User: The target is a DUF484 family protein from Sphingomonas. What is its binding site like?

Target sequence: MADVGQLISFEQHTVARLRAAESARADLLAFARGHSEAVESIHCAVLQALSADAFESMCRGVVAEWPVLLGVDCAVLALTVGKEGFRIDRDGVAHLDPAICERARKGMSGAIMRTVRRGHALFGADASIVQAEALVPIGGGNKFPSGLLLLGQYSEVDPGASHGTQLLEFLGDALAAMMRRWMIETSQKIEGAQPRS

Starting minibinder, 77 residues: RNFFESLREFDRFFSSLEDAGMTPEEARRYLKEQIEELLEALAESSDDDDDDDDEEALRNLQAFYDAYFGGERKRRR

A model of the two together, with the target as the first chain:
Amino acid sequence: MADVGQLISFEQHTVARLRAAESARADLLAFARGHSEAVESIHCAVLQALSADAFESMCRGVVAEWPVLLGVDCAVLALTVGKEGFRIDRDGVAHLDPAICERARKGMSGAIMRTVRRGHALFGADASIVQAEALVPIGGGNKFPSGLLLLGQYSEVDPGASHGTQLLEFLGDALAAMMRRWMIETSQKIEGAQPRS
Amino acid sequence: RNFFESLREFDRFFSSLEDAGMTPEEARRYLKEQIEELLEALAESSDDDDDDDDEEALRNLQAFYDAYFGGERKRRR
């Protein structure tokens, strides 16, 4: 009779271990599926940017199309090109003091994802309604093109710790490479162009 | 929302391991081992179509760890 209680406890312990193993399997599969979905979204975003026929249309495409492709609410580019700074959002292009972009990147070793009560000031008018943000460095140091991609979500989402930021860093690296290519092509056209403007 | 939700699933798993007291290196090693064990288990249950999609997702994650998260000195193997 005492052995019956021990058998029941043993069976309950074995079932608990099997349920824990099944839960860990489910968690790992959800993790793998989330990674695959994020990579797919990143590929679609990069392919869309690669389809642009000019530097300005590429930047406008990023801020206009990447939110839908990535499933976020807004995107902003803050770029330094030579000695000039630009802020690009869905409403257009505005001048930006390059020192603001440099300060925004200060201390960053890579991309940042975080929950906020108010977004980064570079979101402009949308900053007050951003509740989750990703800040993605574009390029590095004094080498241009350089800048910051800002992705914002208007609903509360916990994007977690830094482990997913490497996928975001790929977006920044892709943008840096595309922008460097366009800047080389633009510089070559300007040097060869007639002074009609 | 979908992109942030996908990255949240990615990060939630690591956060649960760190909350359990693992260092980041311990968590990465544990994850690598669990991916390998789960791939072996799925290969043994070969007749399920849902297993093929899950196996592909796990192989993609394994390749990502080898390329992005794995030990820098050992990535060349």

Reply: The site combines a helix running from about Arg25 to Ile42 of the target, neighbouring strands, and a loop from Val157 to His163. All structures and binding effects described here are computed predictions, with no laboratory measurement behind them. Each design is compared with the template, meaning the best design so far.

User: Does the D11N design show enhanced affinity over the starting template?

Reply: No, predicted affinity is diminished. The edit removes a negative charge from the binder's first helix, but neither version can be placed reliably on the target, so contacts cannot explain the result.

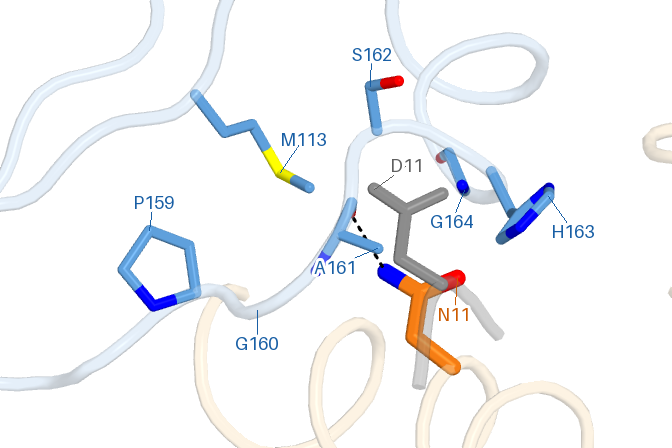
D11N near target Met113 and Pro159 to Gly164, with the old side chain gray, the new one orange and target residues blue. These views use one predicted model apiece and draw its polar contacts as dashes; the text counts only contacts that most of the models share.

User: Tell me whether E5M with D54W affects binding.

Reply: It seems to: predicted binding weakens. Acidic residues in the binder's first and third helices become hydrophobic, but there is still no dependable binding mode to interpret. The starting sequence remains the template.

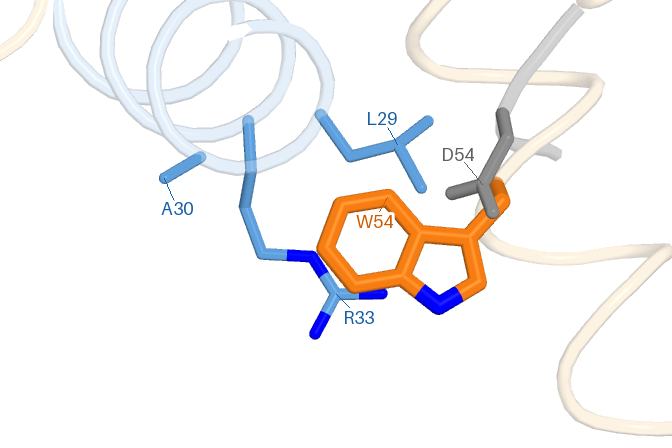
D54W beside target Leu29, Ala30 and Arg33.

User: How would you tag F3I with F10I: better, worse or tie?

Reply: Better, by a large predicted margin, and the binder now takes a defined position. In its first helix, Ile3 nestles against target Ala38, Ile42 and Leu70, with a hydrogen bond between its backbone and that of Leu70. Binder Ile10 meets target Phe31, His35 and His163. Isoleucine may fit where the bulkier rings cannot, though neither edit can be credited alone. This design becomes the template.

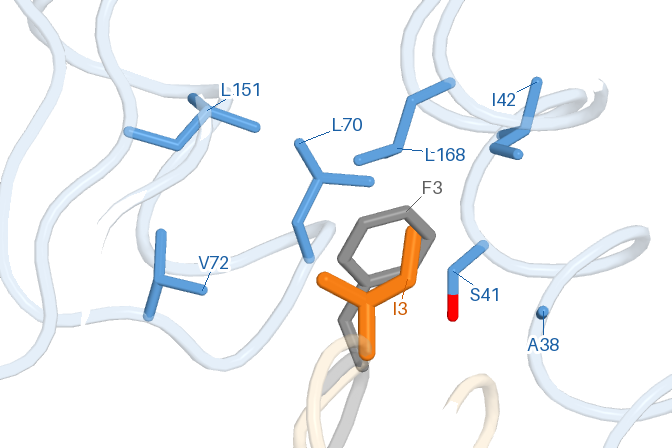
F3I among target Ala38, Ile42, Leu70 and Val72.

User: If D11N is adopted on this template, is it worth keeping?

Reply: Not especially; predicted binding barely changes. Like Asp11, binder Asn11 touches target Gly160 and His163 and hydrogen-bonds to the backbone of Ser162 and His163. Binder Phe4 loses its contact with target Ala132. The hydrogen bonds apparently matter more than the charge, and the template keeps Asp11.

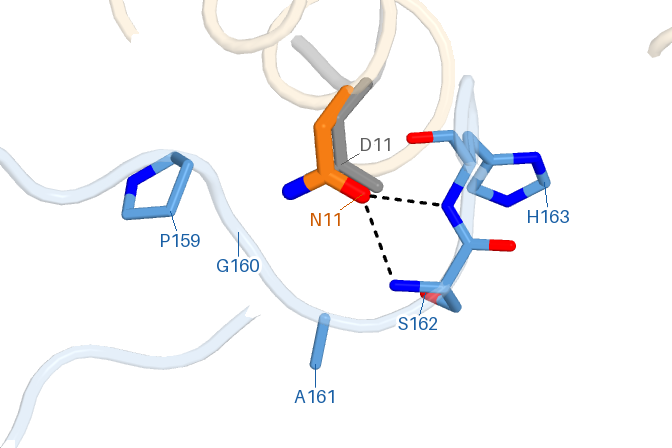
D11N beside the target loop from Pro159 to His163.

User: Suppose I3V is introduced. What happens to binding?

Reply: It is expected to weaken. Binder Val3 keeps the contacts with target Ala38 and Leu70, including the backbone hydrogen bond, but no longer reaches Ile42. Valine is one carbon shorter, which probably leaves this hydrophobic pocket underfilled.

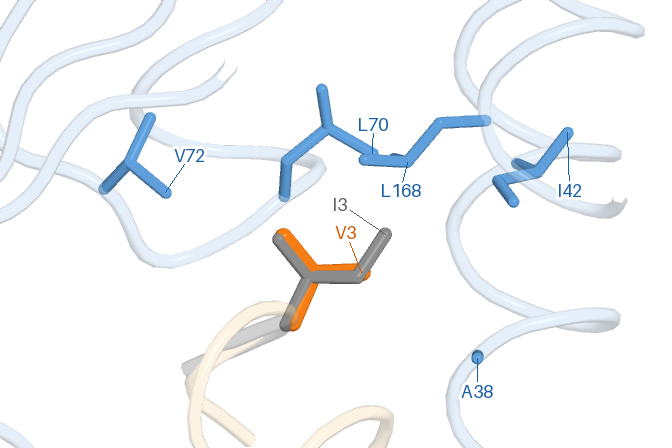
I3V with target Ala38, Ile42 and Leu70.

User: Does L58R enhance affinity over the template?

Reply: No, modelled affinity is greatly diminished. Leu58, in the binder's third helix, lies against target Leu28, Leu29 and Ala32, whereas Arg58 finds no lasting partner. Binder Asp54 also loses its salt bridge to target Arg33, and new contacts from binder Asn60 and Phe64 do not compensate. A charged side chain seems poorly suited to this nonpolar patch.

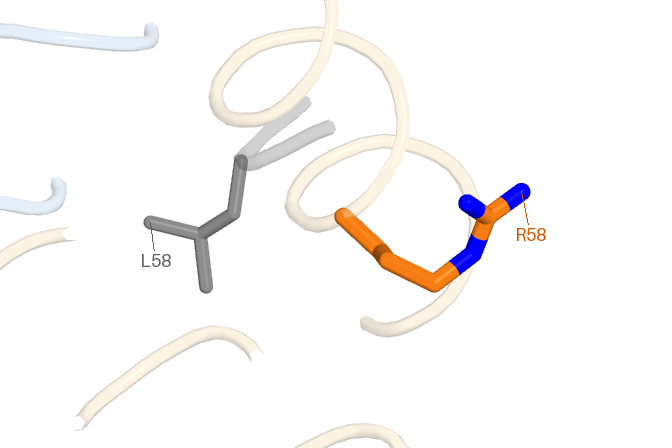
L58R, with the old binder overlaid on the new pose and no target residue near enough to draw.

User: Tell me whether E5R affects how the binder binds.

Reply: It doesn't appear to in the predictions. Glutamate and arginine at this first-helix position both merely graze target Val157, which may be why reversing the charge matters so little. The template keeps Glu5.

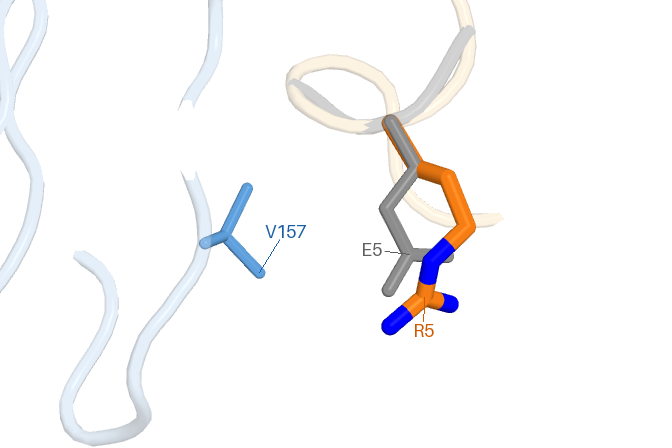
E5R near target Val157.

User: Is D11F with A57R better, worse or a tie?

Reply: Far worse, as computed, and the binder no longer has a reliable placement. Phenylalanine cannot supply the side-chain hydrogen bonds that binder Asp11 makes to the target loop. In the third helix, a long charged arginine replaces Ala57, which rests on target Ala32. Either change could be responsible.

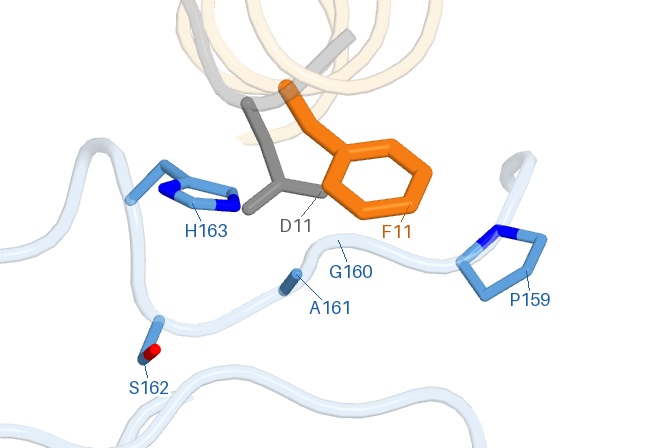
D11F alongside target Pro159 to His163.

User: Is D11H with L58I worth keeping for binding?

Reply: No, predicted binding declines. Binder His11 touches target Gly160 but loses the hydrogen bonds to the backbone of Ser162 and His163. Binder Ile58, although still hydrophobic, makes no steady contact with the target patch that leucine covers. Side-chain shape may matter at both positions, but the pair does not separate their effects.

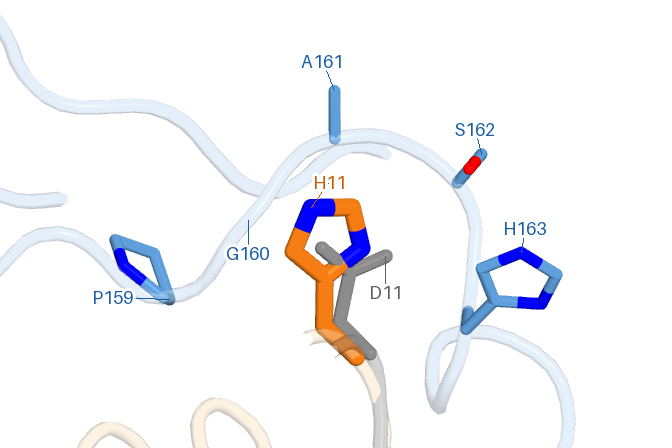
D11H next to target Gly160, Ser162 and His163.

User: Suppose F4Y and L31F go in together. What happens?

Reply: Binding is predicted to weaken sharply. Phe4, in the binder's first helix, occupies a pocket that includes target Val72, Ala134, Leu151 and Pro159. Tyr4 stays there and hydrogen-bonds to the backbone of Ala134 and Leu151, but gives up packing against target Ala132 and Leu151. In the second helix, the binder's new Phe31 keeps leucine's contact with the target's own Phe31 and adds target Leu28, which binder Leu58 loses. Crowding at either position is plausible; extra hydrogen bonds do not guarantee a gain.

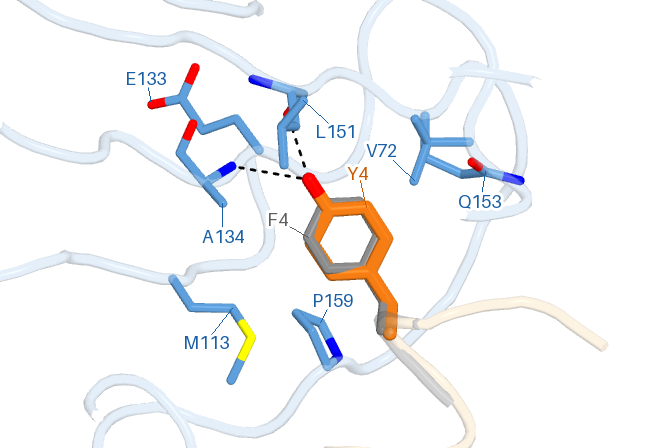
F4Y among target Val72, Met113, Ala134, Leu151 and Pro159.

User: Does L38Y with D54E show enhanced affinity?

Reply: No, computed affinity is diminished. Leu38, in the binder's second helix, contacts target Arg25, Leu28 and Leu29, while Tyr38 misses Leu28. Binder Glu54 keeps aspartate's charge but loses both its contact with target Leu29 and its salt bridge to Arg33. Together the edits appear to loosen the fit along this target helix.

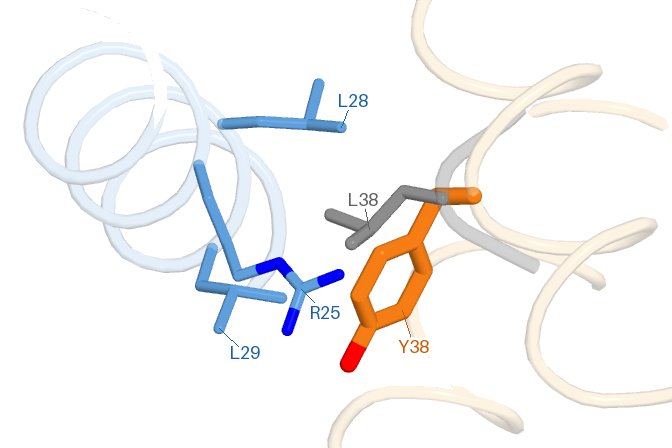
L38Y beside target Arg25, Leu28 and Leu29.

User: Tell me whether F64L affects binding.

Reply: It seems to: predicted binding improves. Phe64, in the binder's third helix, touches target His35 and Leu167, whereas Leu64 sits against Phe31, Ala32 and His35. Binder Asn60 gains contacts with target Ala32 and Arg33 and a hydrogen bond to Ser36. Binder Asp54 and Ala57 lose their contacts, including the salt bridge. The smaller side chain probably lets the helix settle differently, in a favorable trade. This design is the new template, carrying F3I, F10I and F64L.

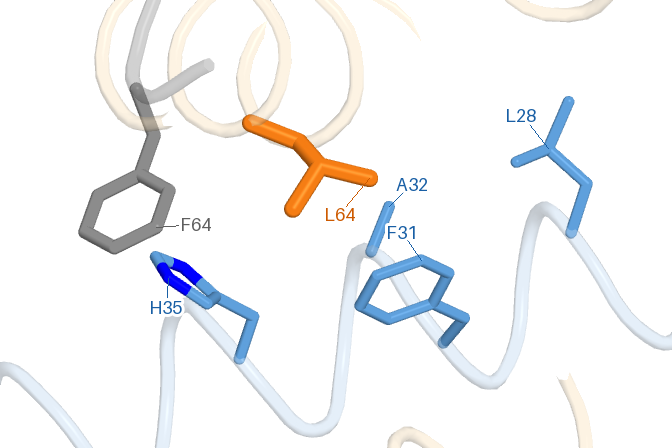
F64L with target Leu28, Phe31, Ala32 and His35, the old binder overlaid on the new pose.

User: Tag F13R as better, worse or tie.

Reply: Worse, by a wide predicted margin. Phe13, in the binder's first helix, covers target Asp27, Leu28 and Phe31. Arg13 gains a hydrogen bond to the backbone of Asp27 but loses Leu28, and binder Ser6 loses its hydrogen bond to target Glu37. A flexible, charged chain seems a poor substitute for a ring on this largely hydrophobic surface.

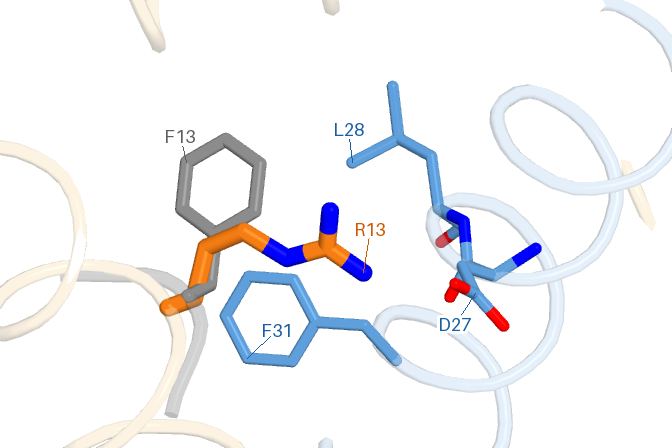
F13R against target Asp27, Leu28 and Phe31.

User: If I10P is adopted, is it worth keeping?

Reply: No, modelled binding declines. Binder Ile10 reaches target Phe31, His35 and His163, while Pro10 retains only Phe31. The binder shifts, forming some new contacts but pulling its Ile3 away from target Ile42. Proline lacks the backbone hydrogen that a helix uses for bonding, so it may also distort the first helix.

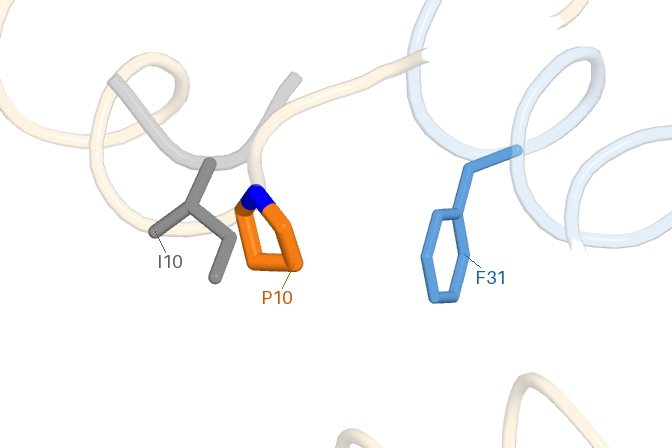
I10P near target Phe31, with the old binder overlaid on the new pose.

User: Suppose F13V and Y68H are introduced. What happens to binding?

Reply: It is expected to weaken greatly, and no trustworthy placement remains. In the template, binder Phe13 and third-helix Tyr68 both lean on target Phe31, with Phe13 also covering Asp27 and Leu28. A small valine and a more polar histidine probably cover that surface less well, though their separate effects are unknown.

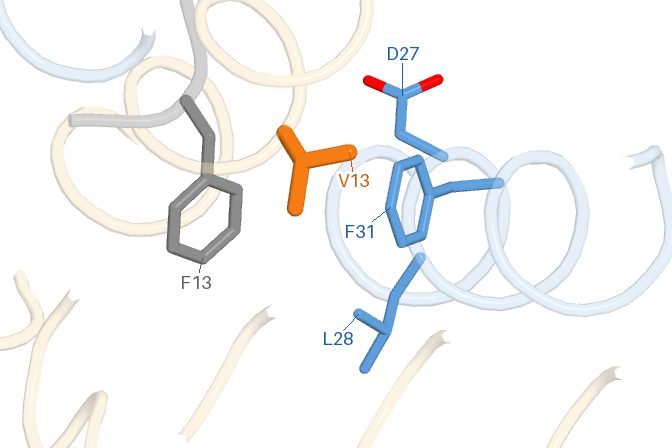
F13V with target Asp27, Leu28 and Phe31.

User: Does S6Y with L7Y enhance affinity over the template?

Reply: No, predicted affinity is much diminished. In the binder's first helix, Ser6 lies close against target Gly34 and Ala38 and hydrogen-bonds to Glu37. Binder Leu7 fits among target Ala38, Met113, Gly164, Leu167 and Leu168. The tyrosines find new partners, with hydrogen bonds from Tyr6 to target His35 and from Tyr7 to the backbone of target Leu167. However, the Glu37 bond disappears and binder Ile3 loses target Ala38 and Ile42. The added bulk probably pries the helix out of its close fit.

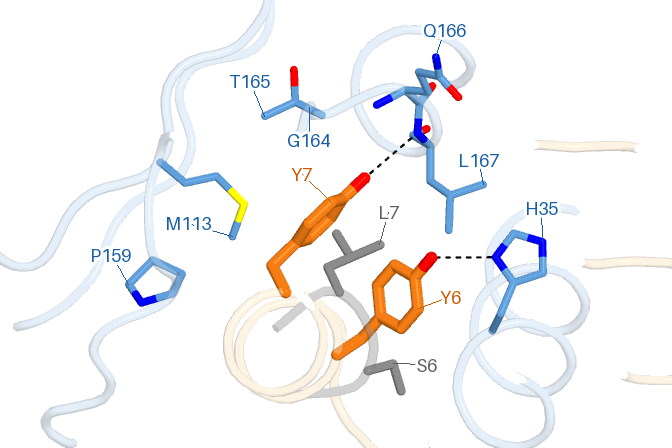
S6Y and L7Y near target His35, Met113, Thr165 and Leu167.

User: Tell me whether S6A with L64F affects binding.

Reply: It seems to: computed binding weakens sharply. Binder Ala6 keeps target Gly34 but loses Ala38 and the hydrogen bond to Glu37. Binder Phe64 returns to target His35 and Leu167, restoring the contacts of binder Asp54 and Ala57 at the expense of those of Asn60. Undoing F64L presumably explains part of the drop, and its size suggests that losing the serine hydroxyl also costs something.

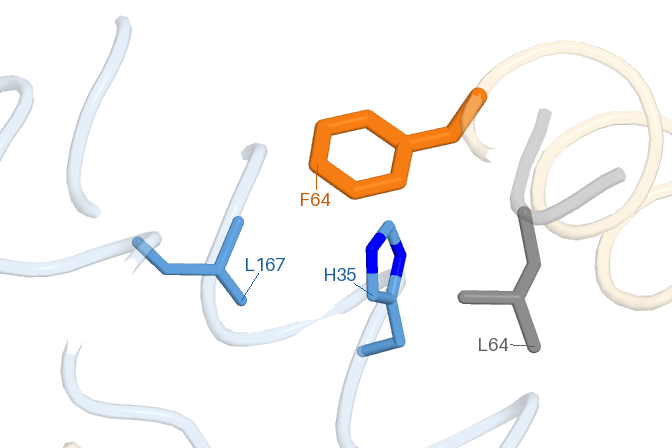
L64F beside target His35 and Leu167, with the old binder overlaid on the new pose.

User: Which design is best overall?

Reply: The template carrying F3I, F10I and F64L. It is predicted to bind far better than the start, and its interface is modelled with confidence.

Final sequence: RNIFESLREIDRFFSSLEDAGMTPEEARRYLKEQIEELLEALAESSDDDDDDDDEEALRNLQALYDAYFGGERKRRR

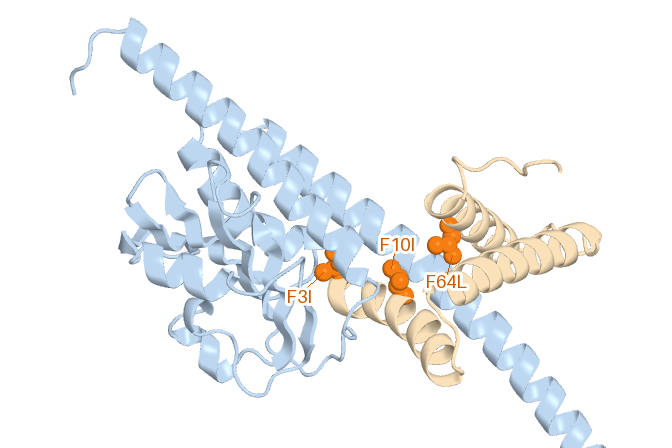
The whole final complex, with the target pale blue, the binder pale orange and the side chains from F3I, F10I and F64L as orange spheres.

User: What does this target want from a binder?

Reply: The predictions favor a closely fitting, mostly hydrophobic face on the binder's first helix. Ile3 reaches target Ile42, Phe4 fills the pocket by target Val72 and Leu151, Leu7 meets target Leu167 and Leu168, and Ile10 and Phe13 cover target Phe31. Small polar residues appear to complete that face: Ser6 bonds to target Glu37, and aspartate or asparagine at binder position 11 bonds to the target's loop backbone. Binder position 5 tolerates either charge.

From the other helices, the predictions favor leucine at binder positions 38, 58 and 64. In the final model, binder Leu38, Leu61 and Leu64 line the target helix between Arg25 and His35, while Asn60 bonds to target Ser36.

They disfavor arginine at binder positions 13 and 58, proline at 10, a shorter side chain at 3 and phenylalanine at 64. Paired edits also argue against putting bulkier aromatic residues into snug positions, even when they bring new hydrogen bonds.